The binder covers a mixed surface on its target: the N-terminal segment, a strand with an available backbone edge, and nearby loops, where hydrophobic side chains lie among charged ones. The target is a Pvc16 N-terminal domain-containing protein from Olavius algarvensis associated proteobacterium Delta 3.

Target sequence: MTLDGVSSSLRNLLEMKYLEKYGGLDGFSFRVFTTEDFKPKTVNHVSLFLYRIDVDASRRHYEYSPTEDTAASVALGLHLHYILTVWSGNAIGEHLMLSRCIEILDEFAIISGSLLAENAIWRDTDAIRICMESMTNEDILRLWDSFEPAYHLSIPYLIRPVRLTAIEKHETPYVETYTNIYVPGASI

Starting design, a helical minibinder of 68 residues: GKAEVEEAFLNIIAGEGLDEARRIMSNYSKEELREYYNEFIKRYGYMLNDDLKKRLKDTFEEMLKEIS

Backbone model:
Amino acid sequence: MTLDGVSSSLRNLLEMKYLEKYGGLDGFSFRVFTTEDFKPKTVNHVSLFLYRIDVDASRRHYEYSPTEDTAASVALGLHLHYILTVWSGNAIGEHLMLSRCIEILDEFAIISGSLLAENAIWRDTDAIRICMESMTNEDILRLWDSFEPAYHLSIPYLIRPVRLTAIEKHETPYVETYTNIYVPGASI
Amino acid sequence: GKAEVEEAFLNIIAGEGLDEARRIMSNYSKEELREYYNEFIKRYGYMLNDDLKKRLKDTFEEMLKEIS
């Protein structure tokens, strides 16, 4: 698992599902931003930006079967914090485009297998969880103080690398709600 | 390559899978590892709080000393 691999997986998910659902990209580029990409003249982009890497110390939950050494798959306790931002030039309202992207990410709570970026290192049990999170107005504005352009409406997401275990596989029987498992299964 | 060594850095940051991180790093020269470390810090260092950046630095240097 690499950070570029996580970022690419999120961008590819958004772009592919947007194209599938709406028949085109409406003139938008879907990109992973660096700090240098935040420019006042940016238009017609959907951007994902990793702005913080944290550790979830509470993630040290051990599996129930210690006699089965393979069940000691402690998930890597990383919290990866992204913002999703839409940069519109009036082709589609900024809010409409943002709502569509939120809907897509909400439909895919976990992605794994062929939905993960092919140009990255993944274990067979690797997955990422995608969760919208809250930020205070103060925290969002402080983040935007580090960028050249003024604040744009952005949605914070928490991305958590996980490993699918025997217990987690039992707790994810709703393959239909994990449509990413079926939708990308054709290309591996 | 750089992608494998980045996985080791993420394990160090998380404080988990340190034996795997050592195994990965043992396949590279100290010069290669320092280059990968410097590039990782250049790209991602400002996203890490001070405690995590220190954890990564200290553990990386310890593991480097264990290599040949």
């Amino acid at each position: 698992m690499t950070l570029d691999g996580v970022s690419s997986s999120l961008r590819n998910l958004l772009e592919m599902k947007y194209l599938e659902k709406y028949g085109g990209l409406d003139g938008f580029s879907f990109r992973v931003f660096t700090t240098e990409d935040f420019k006042p003249k940016t238009v017609n982009h959907v951007s994902l930006f990793l702005y913080r890497i944290d550790v979830d110390a509470s993630r040290r939950h051990y599996e129930y079967s210690p006699t089965e050494d393979t069940a000691a798959s402690v998930a890597l306790g990383l919290h990866l914090h992204y913002i999703l931002t839409v940069w519109s030039g009036n082709a589609i309202g900024e809010h409409l485009m943002l709502s569509r992207c939120i809907e897509i990410l909400d439909e895919f709570a976990i992605i794994s297998g062929s939905l993960l970026a092919e140009n990255a290192i993944w274990r067979d049990t690797d997955a990422i969880r995608i969760c919208m999170e809250s930020m205070t107005n103060e925290d969002i504005l402080r983040l935007w103080d580090s960028f050249e352009p003024a604040y744009h409406l952005s949605i914070p997401y928490l991305i958590r690398p996980v490993r699918l275990t025997a217990i987690e596989k039992h707790e994810t029987p709703y393959v239909e709600t994990y449509t990413n498992i079926y939708v990308p299964g054709a290309s591996i | 390559g750089k992608a494998e060594v980045e996985e080791a850095f993420l394990n160090i940051i998380a404080g988990e899978g340190l034996d795997e991180a050592r195994r990965i790093m043992s396949n590279y020269s100290k010069e290669e590892l320092r280059e990968y470390y410097n590039e990782f810090i250049k790209r991602y260092g400002y996203m890490l709080n001070d405690d995590l950046k220190k954890r990564l630095k200290d553990t990386f240097e310890e593991m480097l000393k264990e290599i040949s």

All structures and binding effects here come from computation rather than measurement. Each round makes substitutions in the incumbent, the best design so far, and they carry forward only if the variant replaces it.

## Round 1

Binder Glu7 (helix 1) hydrogen-bonds to target Met1 and forms a salt bridge with Arg123; binder Leu52 (helix 4) touches target Asp54 and Val55. Can aspartate in place of Glu7 and methionine in place of Leu52 go in without losing binding?

Result: No, predicted binding drops sharply. The binder docks differently, Asp7 pairing with target Arg129 and Arg160, and Met52 meeting target Thr125, Leu164 and Thr165. Either substitution could be responsible.

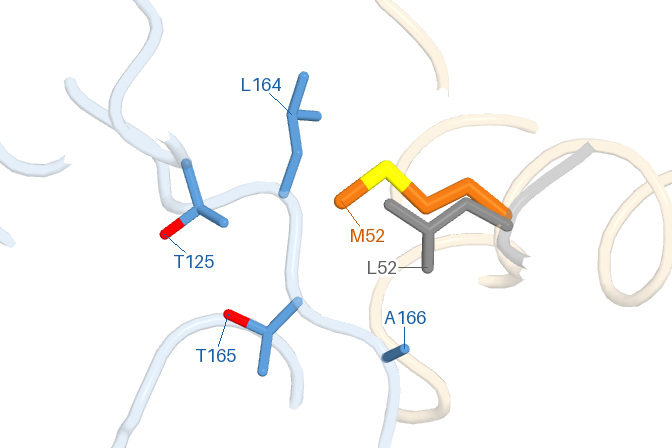
Methionine in place of Leu52 near target Thr125, Leu164 and Thr165, with the old binder overlaid on the new pose (old side chain gray, new orange, target blue). In every panel, a dashed line is a polar contact in that particular model; the description keeps to bonds found in a majority of the models.

## Round 2

Binder Met25 (helix 2) has no lasting contact; Met47 (helix 3) lies along target Leu50 to Ile53. With phenylalanine in place of Met25 and alanine in place of Met47, would the complex be more or less stable?

Result: Much more stable, as modelled, and both substitutions carry forward. Ala47 keeps a backbone hydrogen bond to target Ile53, while binder Tyr46 gains contact with target Phe49 and a hydrogen bond to the Leu50 backbone. Binder Glu20 loses its salt bridge to target Arg123. Alanine may let the helix settle against the strand, though Phe25 could also contribute.

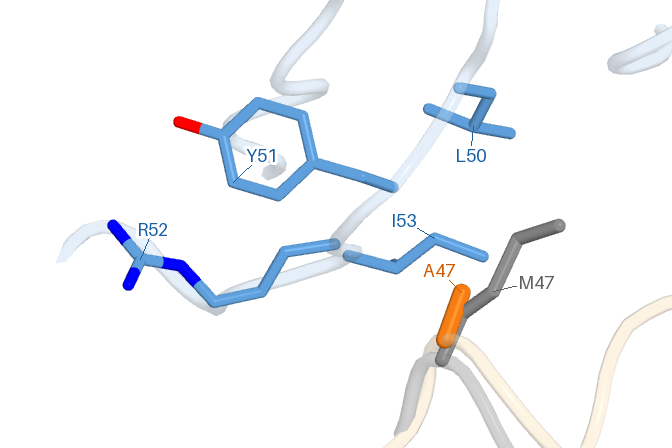
Alanine in place of Met47 beside target Leu50 to Ile53.

## Round 3

In helix 1, Glu7 pairs with target Arg123, and Ala14 rests against target Leu76 and Leu78. Should phenylalanine in place of Glu7 and histidine in place of Ala14 boost binding?

Result: No, expect a steep decline. The binder shifts, Phe7 touching target Met1, Ile121 and Arg123, and His14 retaining only target Leu78. Added bulk may displace the helix.

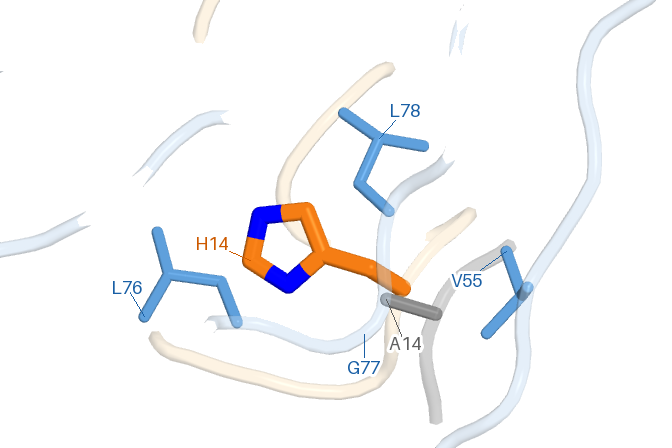
Histidine in place of Ala14 near target Leu76 and Leu78.

## Round 4

Binder loop residue Glu16 hydrogen-bonds to the backbone of target Gly77; Ala47 meets target Arg52 and Ile53. Does lysine in place of both Glu16 and Ala47 improve, impair or maintain binding?

Result: It greatly impairs predicted binding, and no reliable pose emerges. Lys47 may crowd the strand or repel target Arg52.

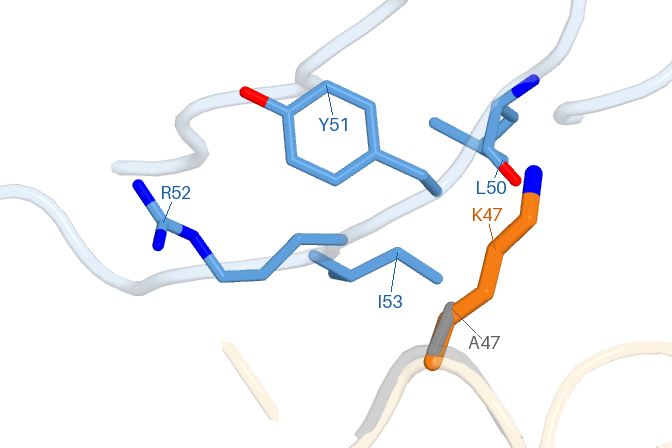
Lysine in place of Ala47, overlaid on the earlier pose near target Arg52 and Ile53.

## Round 5

Binder Glu4 grazes target Ile121, and Phe40 (helix 3) contacts target Leu3. Can binding survive leucine in place of both, plus arginine in place of Glu16 and proline in place of Ala47?

Result: Yes, predicted binding holds steady, and the incumbent stays. Leu4 still grazes target Ile121, Leu40 loses contact, and Arg16 reaches target Val74. Pro47 preserves the backbone bond to target Ile53, suggesting that another compact, nonpolar residue fits here.

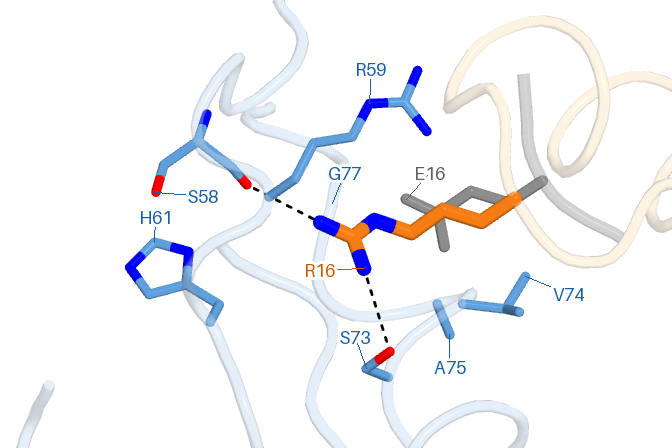
Arginine in place of Glu16 near target Val74 and Gly77.

## Round 6

Binder Glu6 touches target Thr2 and hydrogen-bonds to the Leu3 backbone; Glu16 bonds to target Gly77. Would aspartate in place of Glu6 and leucine in place of Glu16 make the complex more or less stable?

Result: About equally stable in the prediction, so neither is kept. Asp6 only brushes target Thr2, while Leu16 lies against target His61 and Leu76. New packing may offset the lost hydrogen bonds.

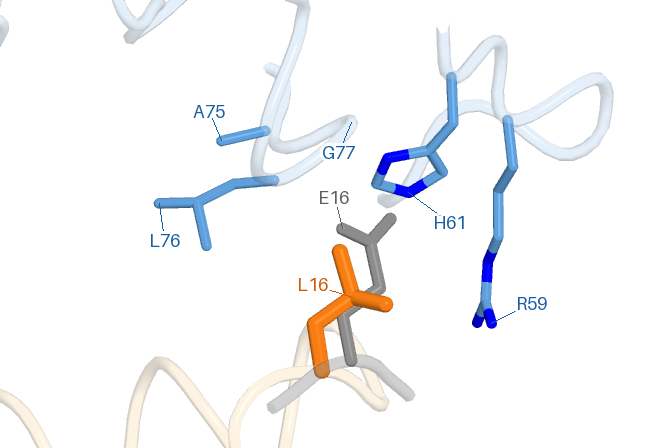
Leucine in place of Glu16 near target His61 and Leu76.

## Round 7

Binder Ala3 touches target Ile121, and Ala14 touches target Leu76 and Leu78. Should we expect a boost from glutamate in place of Ala3 and leucine in place of Ala14?

Result: No, expect a large decline. The binder relocates, leaving Glu3 without a partner and Leu14 on a patch around target Ile110 and Ile128. Leucine may be too big for the original site.

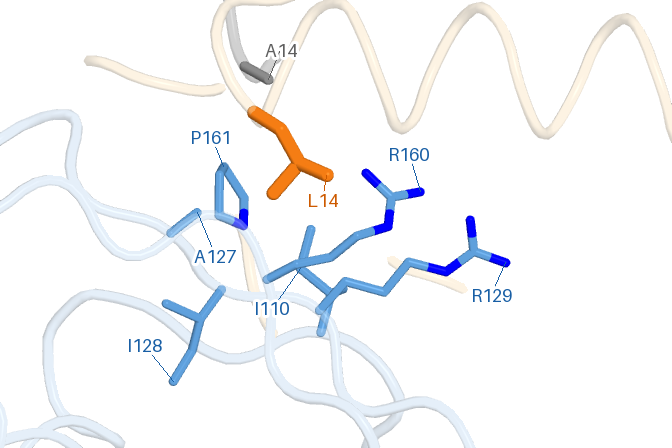
Leucine in place of Ala14 near target Ile110 and Ile128, with the old binder overlaid on the new pose.

## Round 8

Binder Glu16 bonds to target Gly77, and Leu52 meets target Asp54 and Val55. Do arginine in place of Glu16 and threonine in place of Leu52 improve, impair or maintain binding?

Result: They are predicted to maintain it, and the incumbent stands. Arg16 hydrogen-bonds to the backbones of target Arg59 and Ala75, perhaps compensating as Thr52 loses contact.

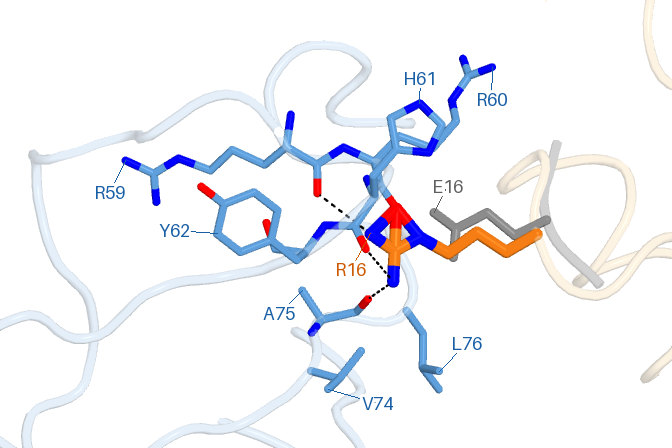
Arginine in place of Glu16 near target Arg59, His61 and Ala75.

## Round 9

In helix 3, Tyr44 contacts target Leu3, Asp4 and Leu50, and Tyr46 contacts target Thr35, Phe49 and Leu50. Can we safely order phenylalanine in place of Tyr44, serine in place of Tyr46, tyrosine in place of Ala3 and methionine in place of Leu52?

Result: No, computed binding falls steeply, with no dependable placement. Losing both tyrosines' hydrogen bonds and one ring is a plausible cause, but four substitutions share the outcome.

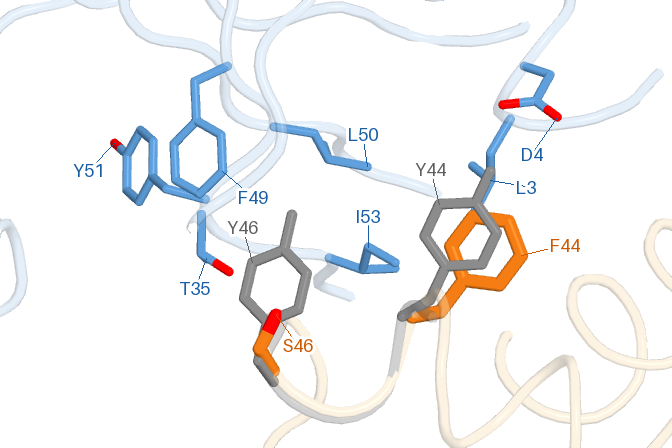
Phenylalanine in place of Tyr44 and serine in place of Tyr46, overlaid on the earlier pose near target Asp4 and Leu50.

## Round 10

Binder Leu10 (helix 1) nestles among target Met1, Leu3 and Leu78; Arg55 grazes target Val55. With glutamate in place of Leu10 and glycine in place of Arg55, is the complex more or less stable?

Result: Far less stable, as modelled. The binder shifts, Glu10 pairing with target Arg129 and Gly55 making no lasting contact. Charge probably suits the hydrophobic patch poorly, and glycine may loosen helix 4.

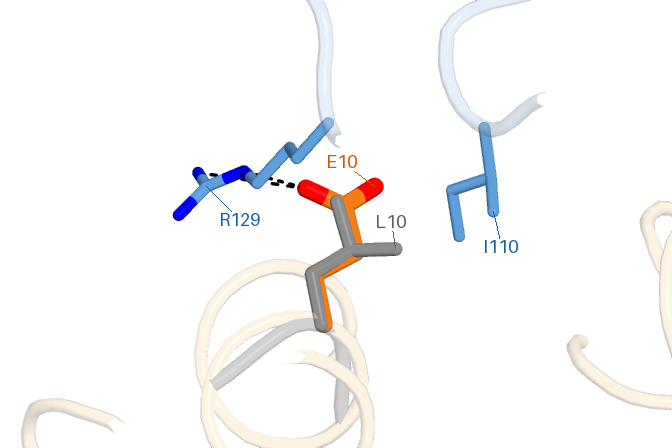
Glutamate in place of Leu10 near target Ile110 and Arg129, with the old binder overlaid on the new pose.

## Round 11

Binder Glu4, Glu16, Phe40 and Arg55 lie by target Ile121, Gly77, Leu3 and Val55, respectively. Should threonine in place of both glutamates, methionine in place of Phe40 and glutamate in place of Arg55 boost binding?

Result: No, expect little change; none is kept. Thr4, Thr16 and Met40 only skim the target, and Glu55 has no partner, suggesting these positions contribute little.

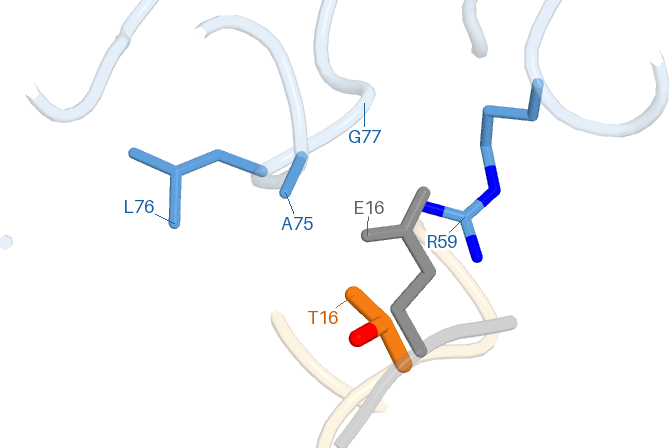
Threonine in place of Glu16 near target Arg59 and Leu76.

## Round 12

Binder Leu10 contacts target Met1, Leu3 and Leu78; Asn11 brushes target Leu76. Will isoleucine in place of Leu10 and aspartate in place of Asn11 improve, impair or maintain binding?

Result: Predicted binding is severely impaired, and the pose is uncertain. Isoleucine's branching near the backbone may spoil the fit, or aspartate may weaken the helix.

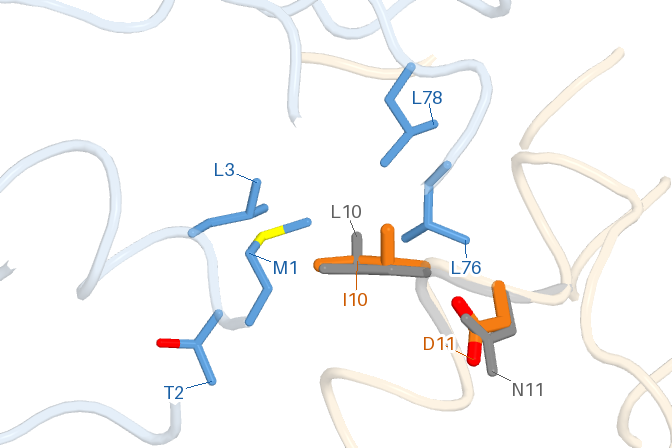
Isoleucine in place of Leu10 and aspartate in place of Asn11, overlaid on the earlier pose near target Leu3 and Leu76.

## Round 13

Binder Ala3 meets target Ile121; Glu7 bonds to target Met1 and Arg123. Can glutamate in place of Ala3 and alanine in place of Glu7 go in without cost?

Result: Yes, modelled binding holds, and the incumbent remains. Glu3 still contacts target Ile121, while Ala7 merely grazes target Met1 and Thr2. The salt bridge appears dispensable, and tolerance of Glu3 points to Leu14 as the problem in round 7.

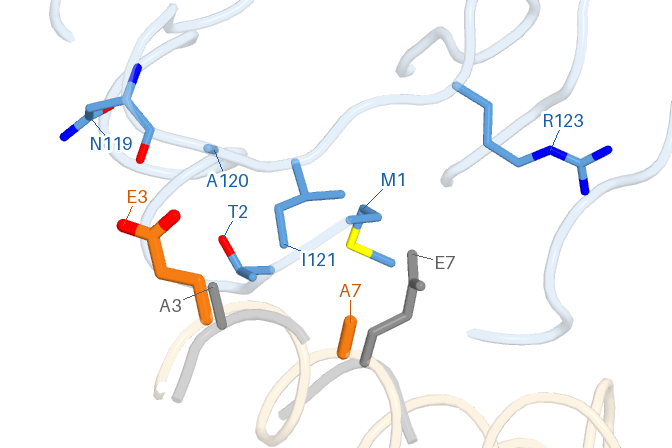
Glutamate in place of Ala3 and alanine in place of Glu7 near target Met1, Ile121 and Arg123.

## Round 14

Binder loop residue Leu48 rests on target Ile53, and Leu52 on target Asp54 and Val55. Would arginine in place of Leu48, threonine in place of Leu52, serine in place of Ala3 and proline in place of Glu7 raise or lower the complex's stability?

Result: Predicted stability is much lower, with no trustworthy pose. Proline may disrupt helix 1, and arginine may suit target Ile53 poorly.

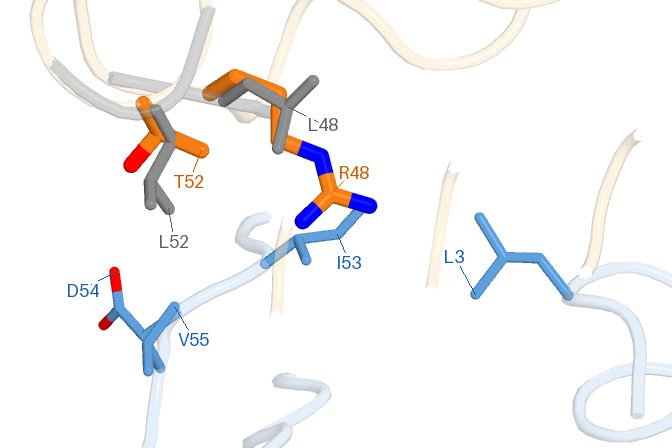
Arginine in place of Leu48 and threonine in place of Leu52, overlaid on the earlier pose near target Ile53 and Val55.

## Round 15

Binder Ile13 skims target Val55 and Leu78, Ala14 meets target Leu76 and Leu78, and Ala47 adjoins the target strand. Should threonine in place of Ile13, arginine in place of Ala14, serine in place of Ala47 and glycine in place of Glu4 boost binding?

Result: No, expect a large decline. The binder cannot be placed reliably. Bulk at position 14 is again a suspect, though not isolated.

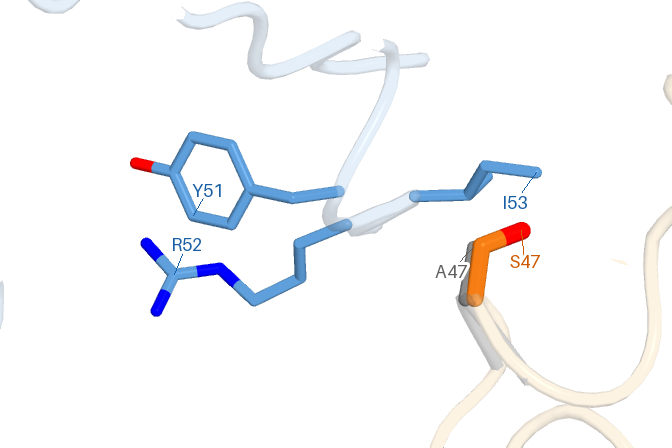
Serine in place of Ala47, overlaid on the earlier pose near target Tyr51 to Ile53.

## Round 16

Binder Glu6 and Glu7 hydrogen-bond to the target's N-terminal backbone, Glu35 has no lasting contact, and Leu48 touches target Ile53. Do aspartate in place of Glu6, serine in place of Glu7, lysine in place of Glu35 and methionine in place of Leu48 improve, impair or maintain binding?

Result: They improve predicted binding, and all four are kept. Met48 retains target Ile53, now also touched by binder Leu52, and binder Leu10 gains target Thr2. Yet Ser7 makes only glancing contact, Asp6 sits near the like-charged target Asp4, and binder Ala14 loses its packing. The contacts do not clearly explain the gain.

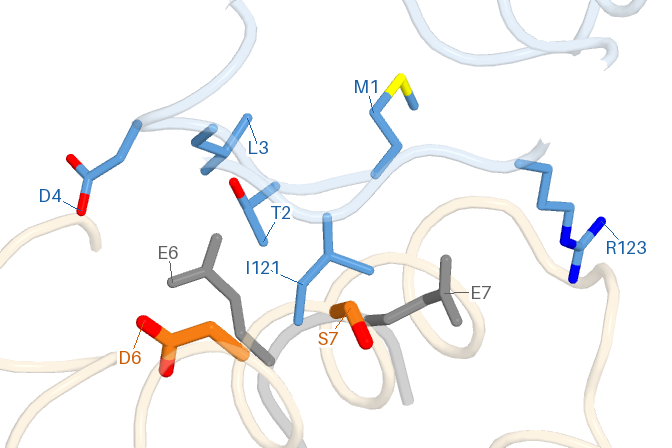
Serine in place of Glu7 and aspartate in place of Glu6 near target Met1 to Asp4.

## What this target wants

The best design combines rounds 2 and 16 and is predicted to bind far better than the start.

Final sequence: GKAEVDSAFLNIIAGEGLDEARRIFSNYSKEELRKYYNEFIKRYGYAMNDDLKKRLKDTFEEMLKEIS

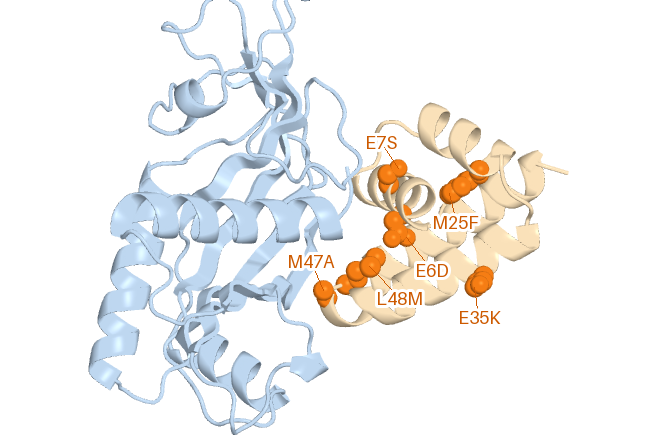
The final complex, with the target pale blue, the binder pale orange and side chains that differ from the start as orange spheres.

The predictions favor leucine at binder position 10, against target Met1, Leu3 and Leu78, and tyrosines at 44 and 46, combining packing with hydrogen bonds to target Asp4 and Leu50. Binder Arg43 also pairs with target Asp4, though it is never varied. Beside target Ile53, they favor a compact, nonpolar residue at 47 that preserves the backbone hydrogen bond, and a hydrophobic one at 48. Binder positions 4, 16 and 40 appear permissive, and 7 accepts alanine or serine.

Because substitutions always come in groups, the cautions are inferences: the predictions favor avoiding bulk at 14, charge or branching near the backbone at 10, long positive side chains at 47 and 48, proline within helix 1, and loss of the tyrosine pair.